The target is the small ribosomal subunit protein bS20 from bacteria, whose residues are written below without a prefix: MAHHKSAIKRIRTSEAARLRNRNNRSRMKTALKKWRDLIEEGKLEEAKLAFPKLMSHIMSLPAKGTLKKQTASRKISRLAVELQKAFASAQSQPTA

The starting binder is an antibody Fv, with heavy-chain residues marked H: and light-chain residues L:, each chain numbered sequentially as shown: VH: EVQLVESGGGLVQPKGSLKLSCAASGFDFSDRQMNWVRQAPGKGLEWVARIGNKPQNYVTYYADSVKDRFTISRDDSQSMLYLQMNNLKTEDTAMYYCVRGSFAYWGQGTSVTVSS VL: DIQMTQSPASLSASVGETVTITCRASGNIKDQLAWFQQKQGKSPQLLVYNADFLEDGVPSRFSGSGSGTQYSLKINSLQPEDFGSYYCQHNDLITATFGGGTKLEIK

The predicted pose of the binder on its target:
């Protein structure tokens, strides 16, 4: 029966997909952590400059099968709100 | 490894004062906002105060329940966070936690009991 | 000021069940909502931030959802280590407000 070769190929393809998705999630978490550290450190202009690259990274994940498109879009929107609130909070603070 | 270690808790009478300390290590303390959060025995969490870092001009914010009685402060050269508590009331009895600005890192807490 | 109303106050469930805890804000908090777990005798631990971002190291059986004034934490396939207290929190980078908490007990 020819099923053994087809089954072996499907197993290898499925394992490659699992590893790729794990690596993509790990890279996303690392990039997100670095970006959120900028917010907490008050480095808001650096966070603003880094945001387009973070967005592009997250939006590439649906095509790689790592996230659903709807989930990626929602996460981007929420990070944009976080950035906007950080700038608004900084503008309301006293300056020397 | 991030560490936050609170101290200075104890038993104090109503209208008394107490100063809590939090020693920070494992990160650049001067770059981070800091908070105090408390939890009365058997009760939920209550945010108490926040202090910004140097770029934020060390701005402070307080919960209404402690405003004008508590003062949050910091010493970046010693990596220390403080909470000066004055005019203490029985409802201030709680475990007090030192918390980093993202709320991802919490100390183990120091216990304050305000009782006659 | 924003008030956070959390429900239920307590919940009994068995290992393997799926539970949902809800949190209602008195006004639109624009997804600035976090979830915390506190095991008895321990400090709280962050689970979820910005409504649906899972903190690093938190198991994928936890998920957050919601928008505007209504938010939920879902725990799929409960494990023994999941029993404890859960708190929602609104943090607008000026002040913070916790919900009243939900005690999750083993049935």
């Amino acid at each position: 029966m020819a099923h053994h070769k087809s089954a072996i190929k499907r197993i290898r393809t499925s394992e490659a997909a699992r590893l790729r998705n794990r690596n993509n999630r790990s890279r996303m978490k690392t990039a997100l952590k670095k970006w959120r550290d900028l917010i907490e450190e008050g480095k808001l202009e650096e966070a603003k400059l880094a945001f387009p690259k973070l967005m592009s990274h997250i939006m590439s994940l649906p095509a790689k099968g790592t996230l659903k498109k709807q989930t990626a879009s929602r996460k981007i929107s929420r990070l944009a709100v976080e950035l906007q609130k950080a700038f608004a909070s900084a503008q309301s603070q006293p300056t020397a | 490894e991030v560490q936050l270690v609170e101290s200075g808790g104890g038993l104090v009478q109503p209208k008394g004062s107490l100063k809590l300390s939090c020693a920070a290590s494992g990160f650049d303390f001067s770059d981070r906002q800091m908070n105090w959060v408390r939890q009365a025995p058997g009760k939920g969490l209550e945010w108490v105060a926040r202090i910004g870092n140097k770029p934020q001009n060390y701005v402070t914010y307080y919960a209404d329940s402690v405003k004008d009685r508590f003062t949050i402060s910091r010493d970046d050269s010693q990596s220390m966070l403080y909470l000066q508590m004055n005019n203490l009331k029985t409802e201030d009895t709680a475990m007090y936690y030192c918390v980093r600005g993202s709320f991802a890192y919490w100390g183990q807490g120091t216990s304050v009991t305000v009782s006659s | 000021d924003i008030q956070m109303t959390q429900s239920p106050a307590s919940l009994s469930a068995s290992v393997g069940e799926t539970v949902t805890i809800t949190c209602r804000a008195s006004g639109n908090i624009k997804d600035q909502l976090a979830w915390f777990q506190q095991k008895q005798g321990k400090s709280p631990q962050l689970l979820v931030y910005n409504a649906d971002f899972l903190e690093d190291g938190v198991p994928s059986r936890f998920s957050g959802s919601g928008s505007g004034t209504q938010y939920s934490l879902k725990i799929n396939s409960l494990q023994p280590e999941d029993f404890g207290s859960y708190y929602c929190q609104h943090n607008d980078l000026i002040t913070a407000t916790f919900g009243g908490g939900t005690k999750l007990e083993i049935k």

Everything reported here is computed, not measured: each verdict rests on how a structure prediction model scores the interface, and no assay is involved.

The first variant puts aspartate in place of H:Arg100, glutamate in place of L:Tyr49 and serine in place of L:Asn50. It is expected to be a much weaker binder than the parent, so the parent stays. There, H:Arg100 in CDR-H3 forms a salt bridge with target Glu40, the framework residue L:Tyr49 rests against Arg36, and L:Asn50 in CDR-L2 hydrogen-bonds to Glu82. The model finds no dependable placement for the variant. Setting a negative charge at H:100 near Glu40 probably hurts, but the three swaps can't be separated.

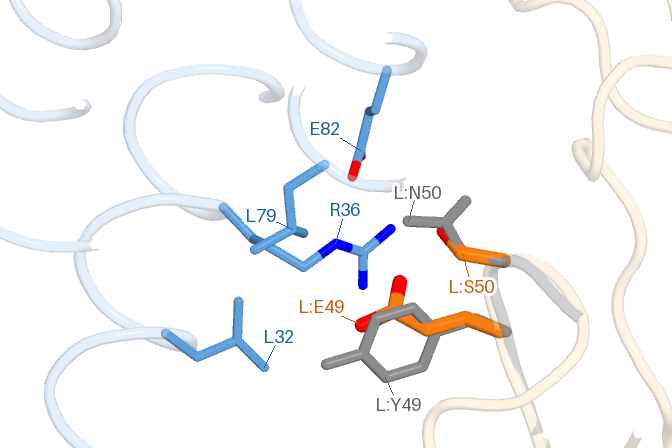
Serine in place of L:Asn50 and glutamate in place of L:Tyr49, laid onto the parent's pose near target Leu32, Arg36, Leu79 and Glu82, with the old side chains gray, the new ones orange and the target's blue. In every panel, a dashed line is a polar contact in that particular model; the description keeps to bonds found in a majority of the models.

The next variant carries a single swap, asparagine in place of L:Asp31. The calculation strongly disfavors it, and the parent is unchanged. L:Asp31 sits in CDR-L1, where it lies against target Arg78 and forms a salt bridge with it. Asparagine is almost the same size but has no charge, so the lost attraction to Arg78 is the likely reason, although the variant's own pose is too uncertain to read.

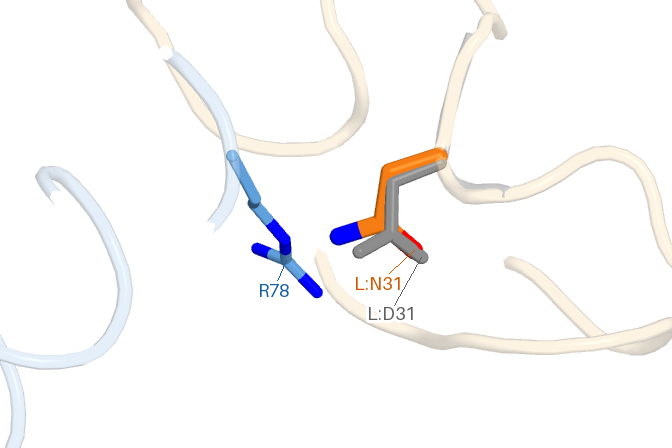
Asparagine in place of L:Asp31, laid onto the parent's pose beside target Arg78.

Another variant combines glycine in place of H:Gln56, tyrosine in place of L:Lys30 and phenylalanine in place of L:Asp31. It is predicted to be highly deleterious, and the parent remains. In the parent, H:Gln56 in CDR-H2 makes only slight contact with target Gln93, L:Lys30 in CDR-L1 lies along Lys85, and L:Asp31 holds its salt bridge with Arg78. Phenylalanine, like asparagine before it, cannot supply that negative charge, which may account for part of the loss. The other two swaps may also contribute, and no reliable pose is available to tell.

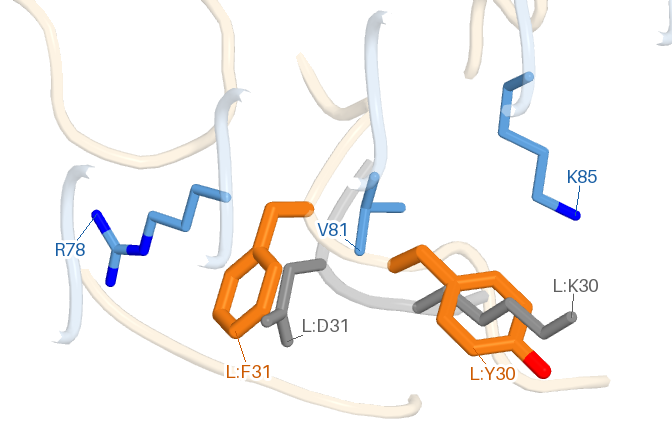
Tyrosine in place of L:Lys30 and phenylalanine in place of L:Asp31, near target Arg78, Val81 and Lys85.

Isoleucine in place of H:Pro55 comes next, on its own. The modelled interaction gets stronger, so this variant becomes the parent and H:Ile55 is carried forward. The proline, in CDR-H2, only grazes target Glu41, whereas the isoleucine packs against Lys43. Nearby, H:Gln56 now rests on Gly42, and on the light chain L:Asp56 gains a salt bridge with Lys29. A plausible reason is that the larger nonpolar side chain covers more of the loop at Gly42 and Lys43.

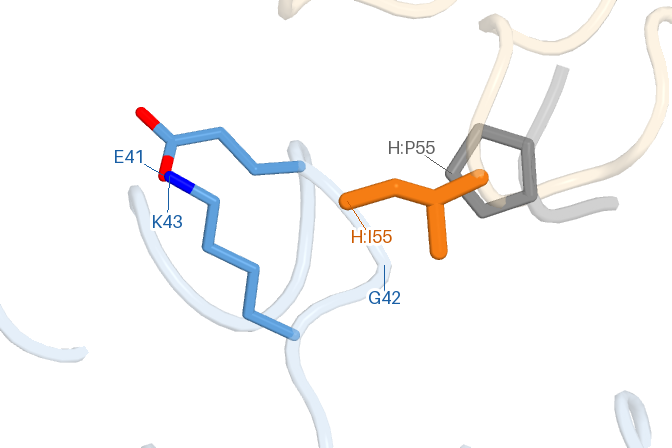
Isoleucine in place of H:Pro55, near target Glu41, Gly42 and Lys43.

On this new parent, a variant tests arginine in place of H:Asn53. It is expected to be a far weaker binder, and the parent is kept. H:Asn53, also in CDR-H2, uses its side chain to hydrogen-bond to the backbone of target Glu41. Arginine is much longer and carries a positive charge, so it probably fits poorly where the compact asparagine sits. The model offers no trustworthy pose to confirm this.

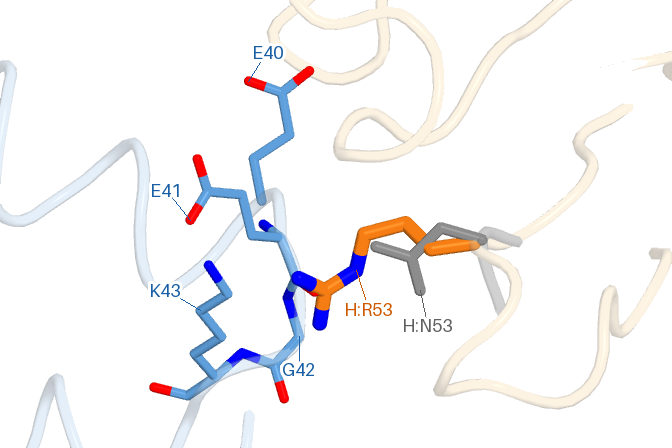
Arginine in place of H:Asn53, laid onto the parent's pose near target Glu40, Glu41, Gly42 and Lys43.

The following variant pairs tyrosine in place of H:Gln56 with glycine in place of L:Asn50. The calculation disfavors the pair by a wide margin, leaving the parent as it was. H:Gln56 lies against target Gly42, and L:Asn50 hydrogen-bonds to Glu82. Glycine has no side chain with which to make that bond, a likely cost, but the bulkier tyrosine could be just as responsible. The variant's pose is unresolved.

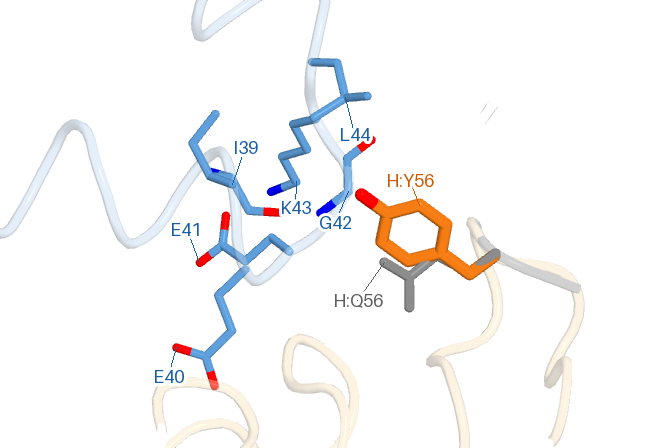
Tyrosine in place of H:Gln56, laid onto the parent's pose near target Ile39, Glu40, Glu41, Gly42, Lys43 and Leu44.

Serine in place of H:Asp31 makes the next variant. It is predicted to be neutral, about level with the parent, and is not carried forward. H:Asp31 in CDR-H1 lies against target Glu41, with two negative charges close together. Serine keeps the packing and removes the like-charge contact, yet the salt bridge between L:Asp56 and Lys29 disappears. These changes may roughly cancel.

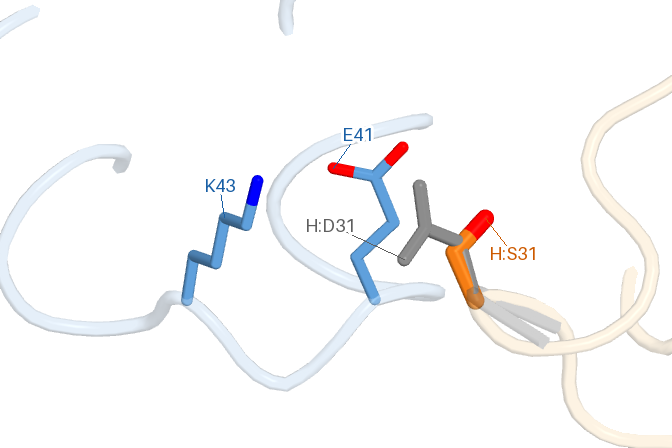
Serine in place of H:Asp31, near target Glu41 and Lys43.

Another variant has leucine in place of H:Arg32, asparagine in place of L:Lys30 and leucine in place of L:Asp52. The modelled interaction gets much weaker, so the parent stands. H:Arg32, in CDR-H1, forms salt bridges with target Asp37, Glu40 and Glu41, while L:Asp52, in CDR-L2, does so with Arg74, Lys75 and Arg78. H:Leu32 instead packs on Glu41 and Lys43, both light-chain replacements lose steady contact, and the binder shifts. Losing charge pairs on both chains is the likely cause, though the share of each swap is unknown.

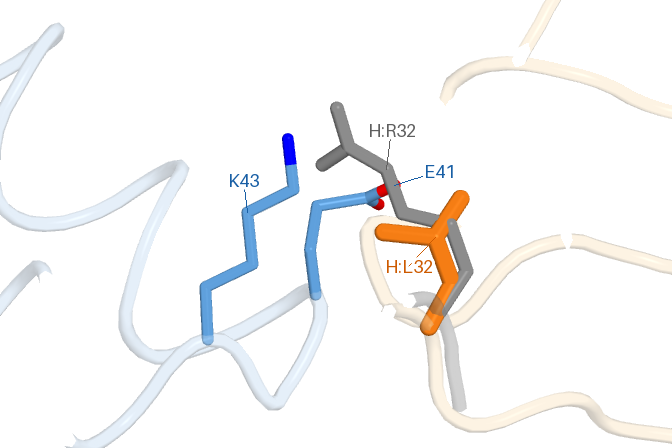
Leucine in place of H:Arg32, with the old binder laid onto the new pose, near target Glu41 and Lys43.

Next come tyrosine in place of H:Arg32, phenylalanine in place of L:Asp52 and glutamate in place of L:Asp56. This variant too is expected to be a far weaker binder, and the parent is retained. H:Tyr32 packs on target Glu41 and Lys43 and hydrogen-bonds to Lys43, but it cannot replace the arginine's salt bridges. L:Phe52 and L:Glu56 find no steady partner, and the pose shifts again. Aromatic bulk is probably a poor substitute for charge at H:32 and L:52, although the swaps are not isolated.

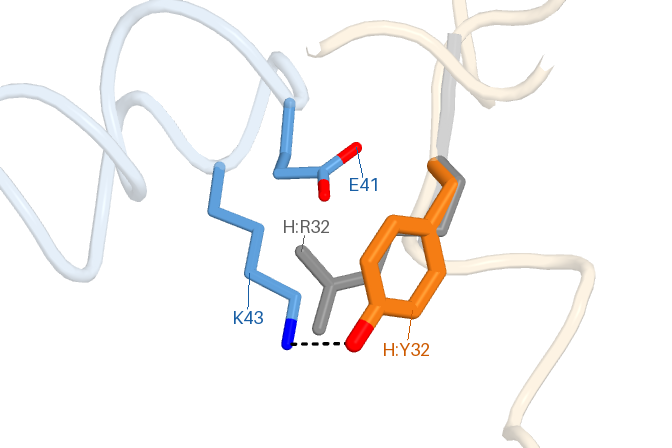
Tyrosine in place of H:Arg32, with the old binder laid onto the new pose, near target Glu41 and Lys43.

A further variant stays on the heavy chain, with glutamine in place of H:Arg32, aspartate in place of H:Gly101 and alanine in place of H:Ser102. It is predicted to be strongly deleterious, and the parent does not change. In the parent, H:Gly101 and H:Ser102 in CDR-H3 both hydrogen-bond to target Glu40 through their own backbones. Removing a positive charge and adding a negative one beside this acidic patch probably weakens attraction. Without a settled pose, blame cannot be divided.

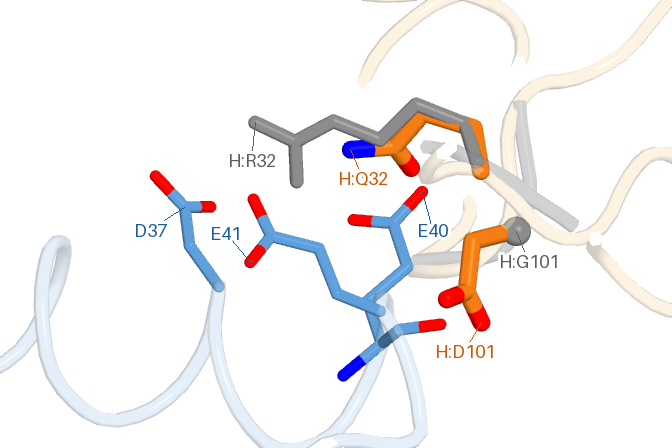
Glutamine in place of H:Arg32 and aspartate in place of H:Gly101, laid onto the parent's pose near target Asp37, Glu40 and Glu41.

Asparagine in place of H:Arg32 is then combined with tyrosine in place of L:Lys30. The calculation again disfavors the variant heavily, and the parent holds. Asparagine is polar but uncharged and shorter than arginine, so it cannot form the salt bridges to target Asp37, Glu40 and Glu41. That is a reasonable explanation, but the tyrosine beside Lys85 may matter too, and the pose is not reliable.

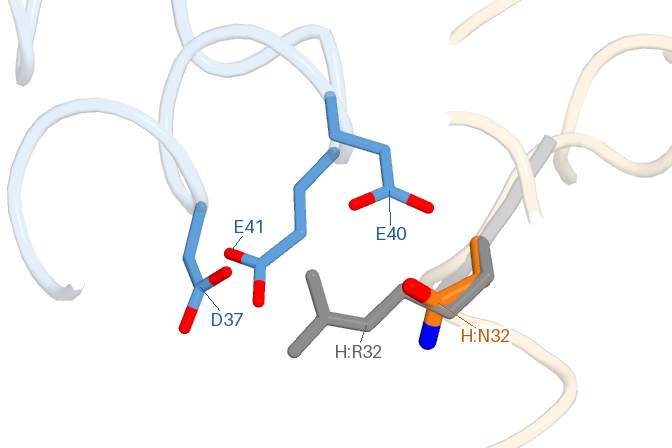
Asparagine in place of H:Arg32, laid onto the parent's pose near target Asp37, Glu40 and Glu41.

The next variant places arginine at H:Ser102 and histidine at L:Leu93. It is favored by the calculation and becomes the parent, carrying both swaps forward. H:Arg102 forms salt bridges with target Asp37 and Glu40, despite lying close to the like-charged Arg36. In CDR-L3, the leucine packs on Ala86; the histidine keeps that contact, adds Lys85, and hydrogen-bonds through its side chain to the backbone of Glu82. New charge pairing and polar contact probably help, but the two swaps share the credit.

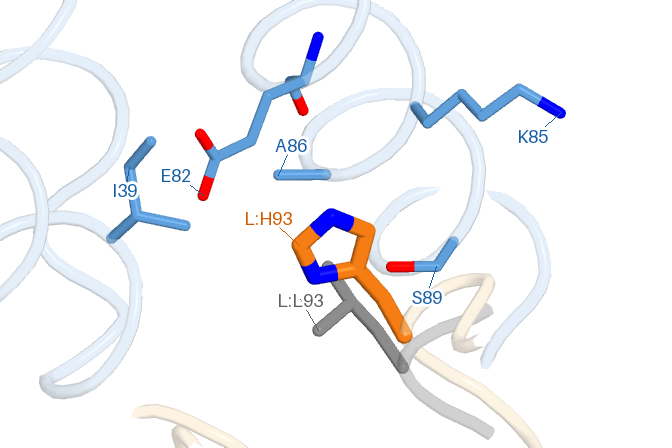
Histidine in place of L:Leu93, near target Ile39, Glu82, Lys85, Ala86 and Ser89.

From this parent, a variant takes asparagine in place of H:Gln56, tryptophan in place of L:Asn50 and tyrosine in place of L:Ala51. It is expected to be a much weaker binder, so the parent remains. L:Trp50 packs broadly on target Leu32, Lys75, Arg78 and Leu79 but gives up the hydrogen bond to Glu82. L:Tyr51 moves from Arg78 to Arg74, and H:Asn56 hardly reaches Gly42. Elsewhere, H:Arg100 loses its salt bridge with Glu40. Gains and losses are mixed, and the contacts alone do not explain so large a drop.

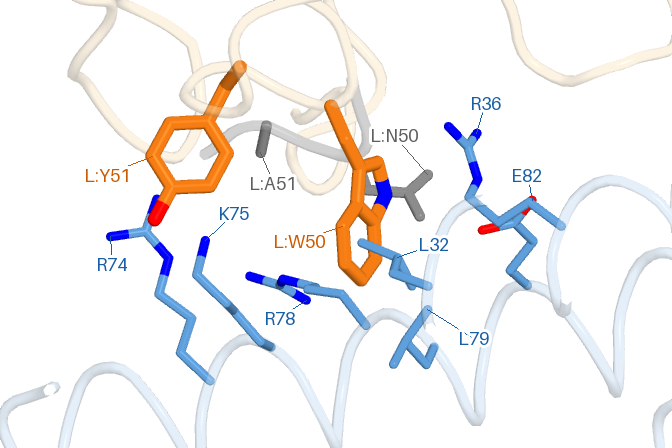
Tryptophan in place of L:Asn50 and tyrosine in place of L:Ala51, near target Leu32, Arg36, Arg74, Lys75, Arg78, Leu79 and Glu82.

Arginine in place of H:Gln33, glycine in place of L:Lys30 and glutamine in place of L:Asp56 form the next variant. The modelled interaction gets stronger, and all three swaps pass into the new parent. H:Gln33, in CDR-H1, uses its side chain to hydrogen-bond to the backbone of target Glu40; H:Arg33 bonds to Glu40 through its own backbone and adds a salt bridge. H:Arg32 and H:Arg100 lose theirs with Glu40. L:Gly30 and L:Gln56 touch the target only lightly. The new charge pair may help, as may removing L:Lys30 from beside Lys85, but neither is isolated.

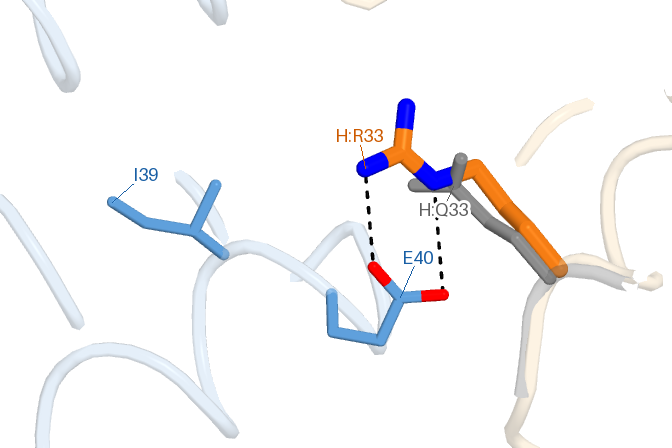
Arginine in place of H:Gln33, near target Ile39 and Glu40.

A variant of this parent has glutamine in place of H:Arg33, tyrosine in place of L:Phe53 and tryptophan in place of L:His93. It is predicted to be highly deleterious, and the parent is kept. H:Gln33 loses the salt bridge with target Glu40, although H:Arg32 packs there again and H:Arg100 and H:Arg102 pair with it. L:Tyr53 keeps the packing on Leu32, Lys75 and Leu79 and adds a hydrogen bond to the backbone of Lys75. L:Trp93 loses the histidine's bond to the backbone of Glu82. The larger tryptophan may fit poorly, but the evidence is mixed.

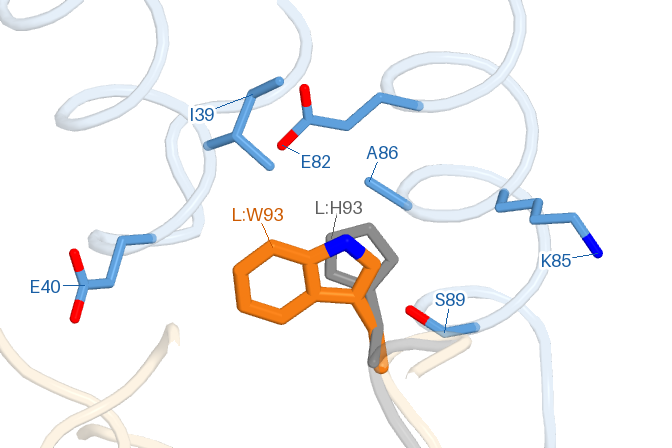
Tryptophan in place of L:His93, near target Ile39, Glu40, Glu82, Lys85, Ala86 and Ser89.

The next variant joins phenylalanine in place of H:Arg32, asparagine in place of L:Tyr49 and valine in place of L:Leu54. It is expected to be a far weaker binder, and the parent stays. H:Arg32 pairs with target Asp37 and L:Tyr49 rests on Arg36, whereas none of the three replacements keeps steady contact, and the pose shifts. Phenylalanine cannot pair with Asp37, which is a likely part of the loss.

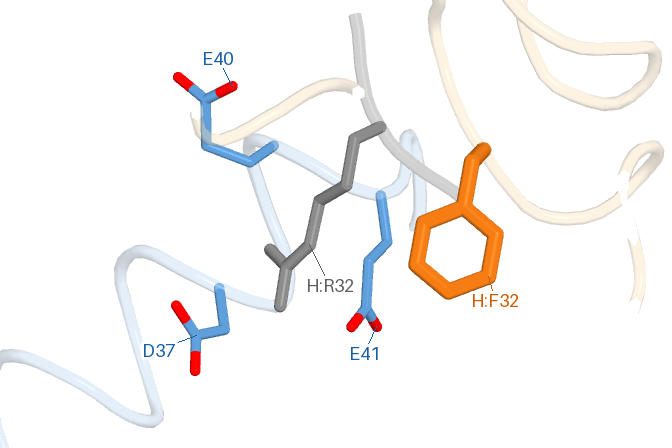
Phenylalanine in place of H:Arg32, near target Asp37, Glu40 and Glu41.

The best design overall is therefore the parent that carries H:Arg33, H:Ile55, H:Arg102, L:Gly30, L:Gln56 and L:His93, and it is predicted to be a far stronger binder than the starting antibody: VH: EVQLVESGGGLVQPKGSLKLSCAASGFDFSDRRMNWVRQAPGKGLEWVARIGNKIQNYVTYYADSVKDRFTISRDDSQSMLYLQMNNLKTEDTAMYYCVRGRFAYWGQGTSVTVSS VL: DIQMTQSPASLSASVGETVTITCRASGNIGDQLAWFQQKQGKSPQLLVYNADFLEQGVPSRFSGSGSGTQYSLKINSLQPEDFGSYYCQHNDHITATFGGGTKLEIK

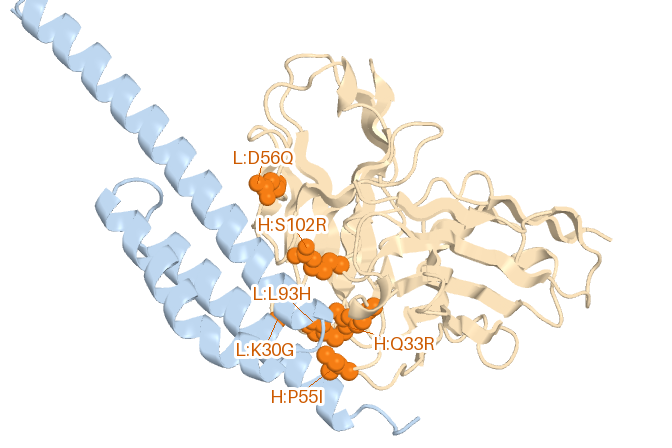
The whole complex of the final design, with the target pale blue, the binder pale orange and the side chains that differ from the start shown as orange spheres.

This target presents an acidic patch, Asp37, Glu40 and Glu41, to the heavy chain, and the predictions favor arginine there. Every uncharged replacement tried at H:32 falls far behind, though always alongside other swaps. Arginines at H:33 and H:102 appear in favored combinations. At H:53, the predictions favor a compact asparagine over arginine, and at H:55 a nonpolar isoleucine over proline; both were tested alone.

The light chain faces a basic patch, Arg74, Lys75 and Arg78, which calls for aspartate. The case is clearest at L:31, where losing the charge alone is costly; at L:52 it rests on combined swaps. L:Phe53 fills a largely nonpolar spot by Leu32 and Leu79. The predictions also favor keeping L:Asn50, which bonds to Glu82, and a polar, moderately sized histidine at L:93.

What to avoid, as far as these predictions go, is neutralizing the charged residues that face opposite charges, placing acids against the acidic patch, and assuming that a larger aromatic side chain will help because it touches more. H:31 appears tolerant, since serine there is predicted to change little.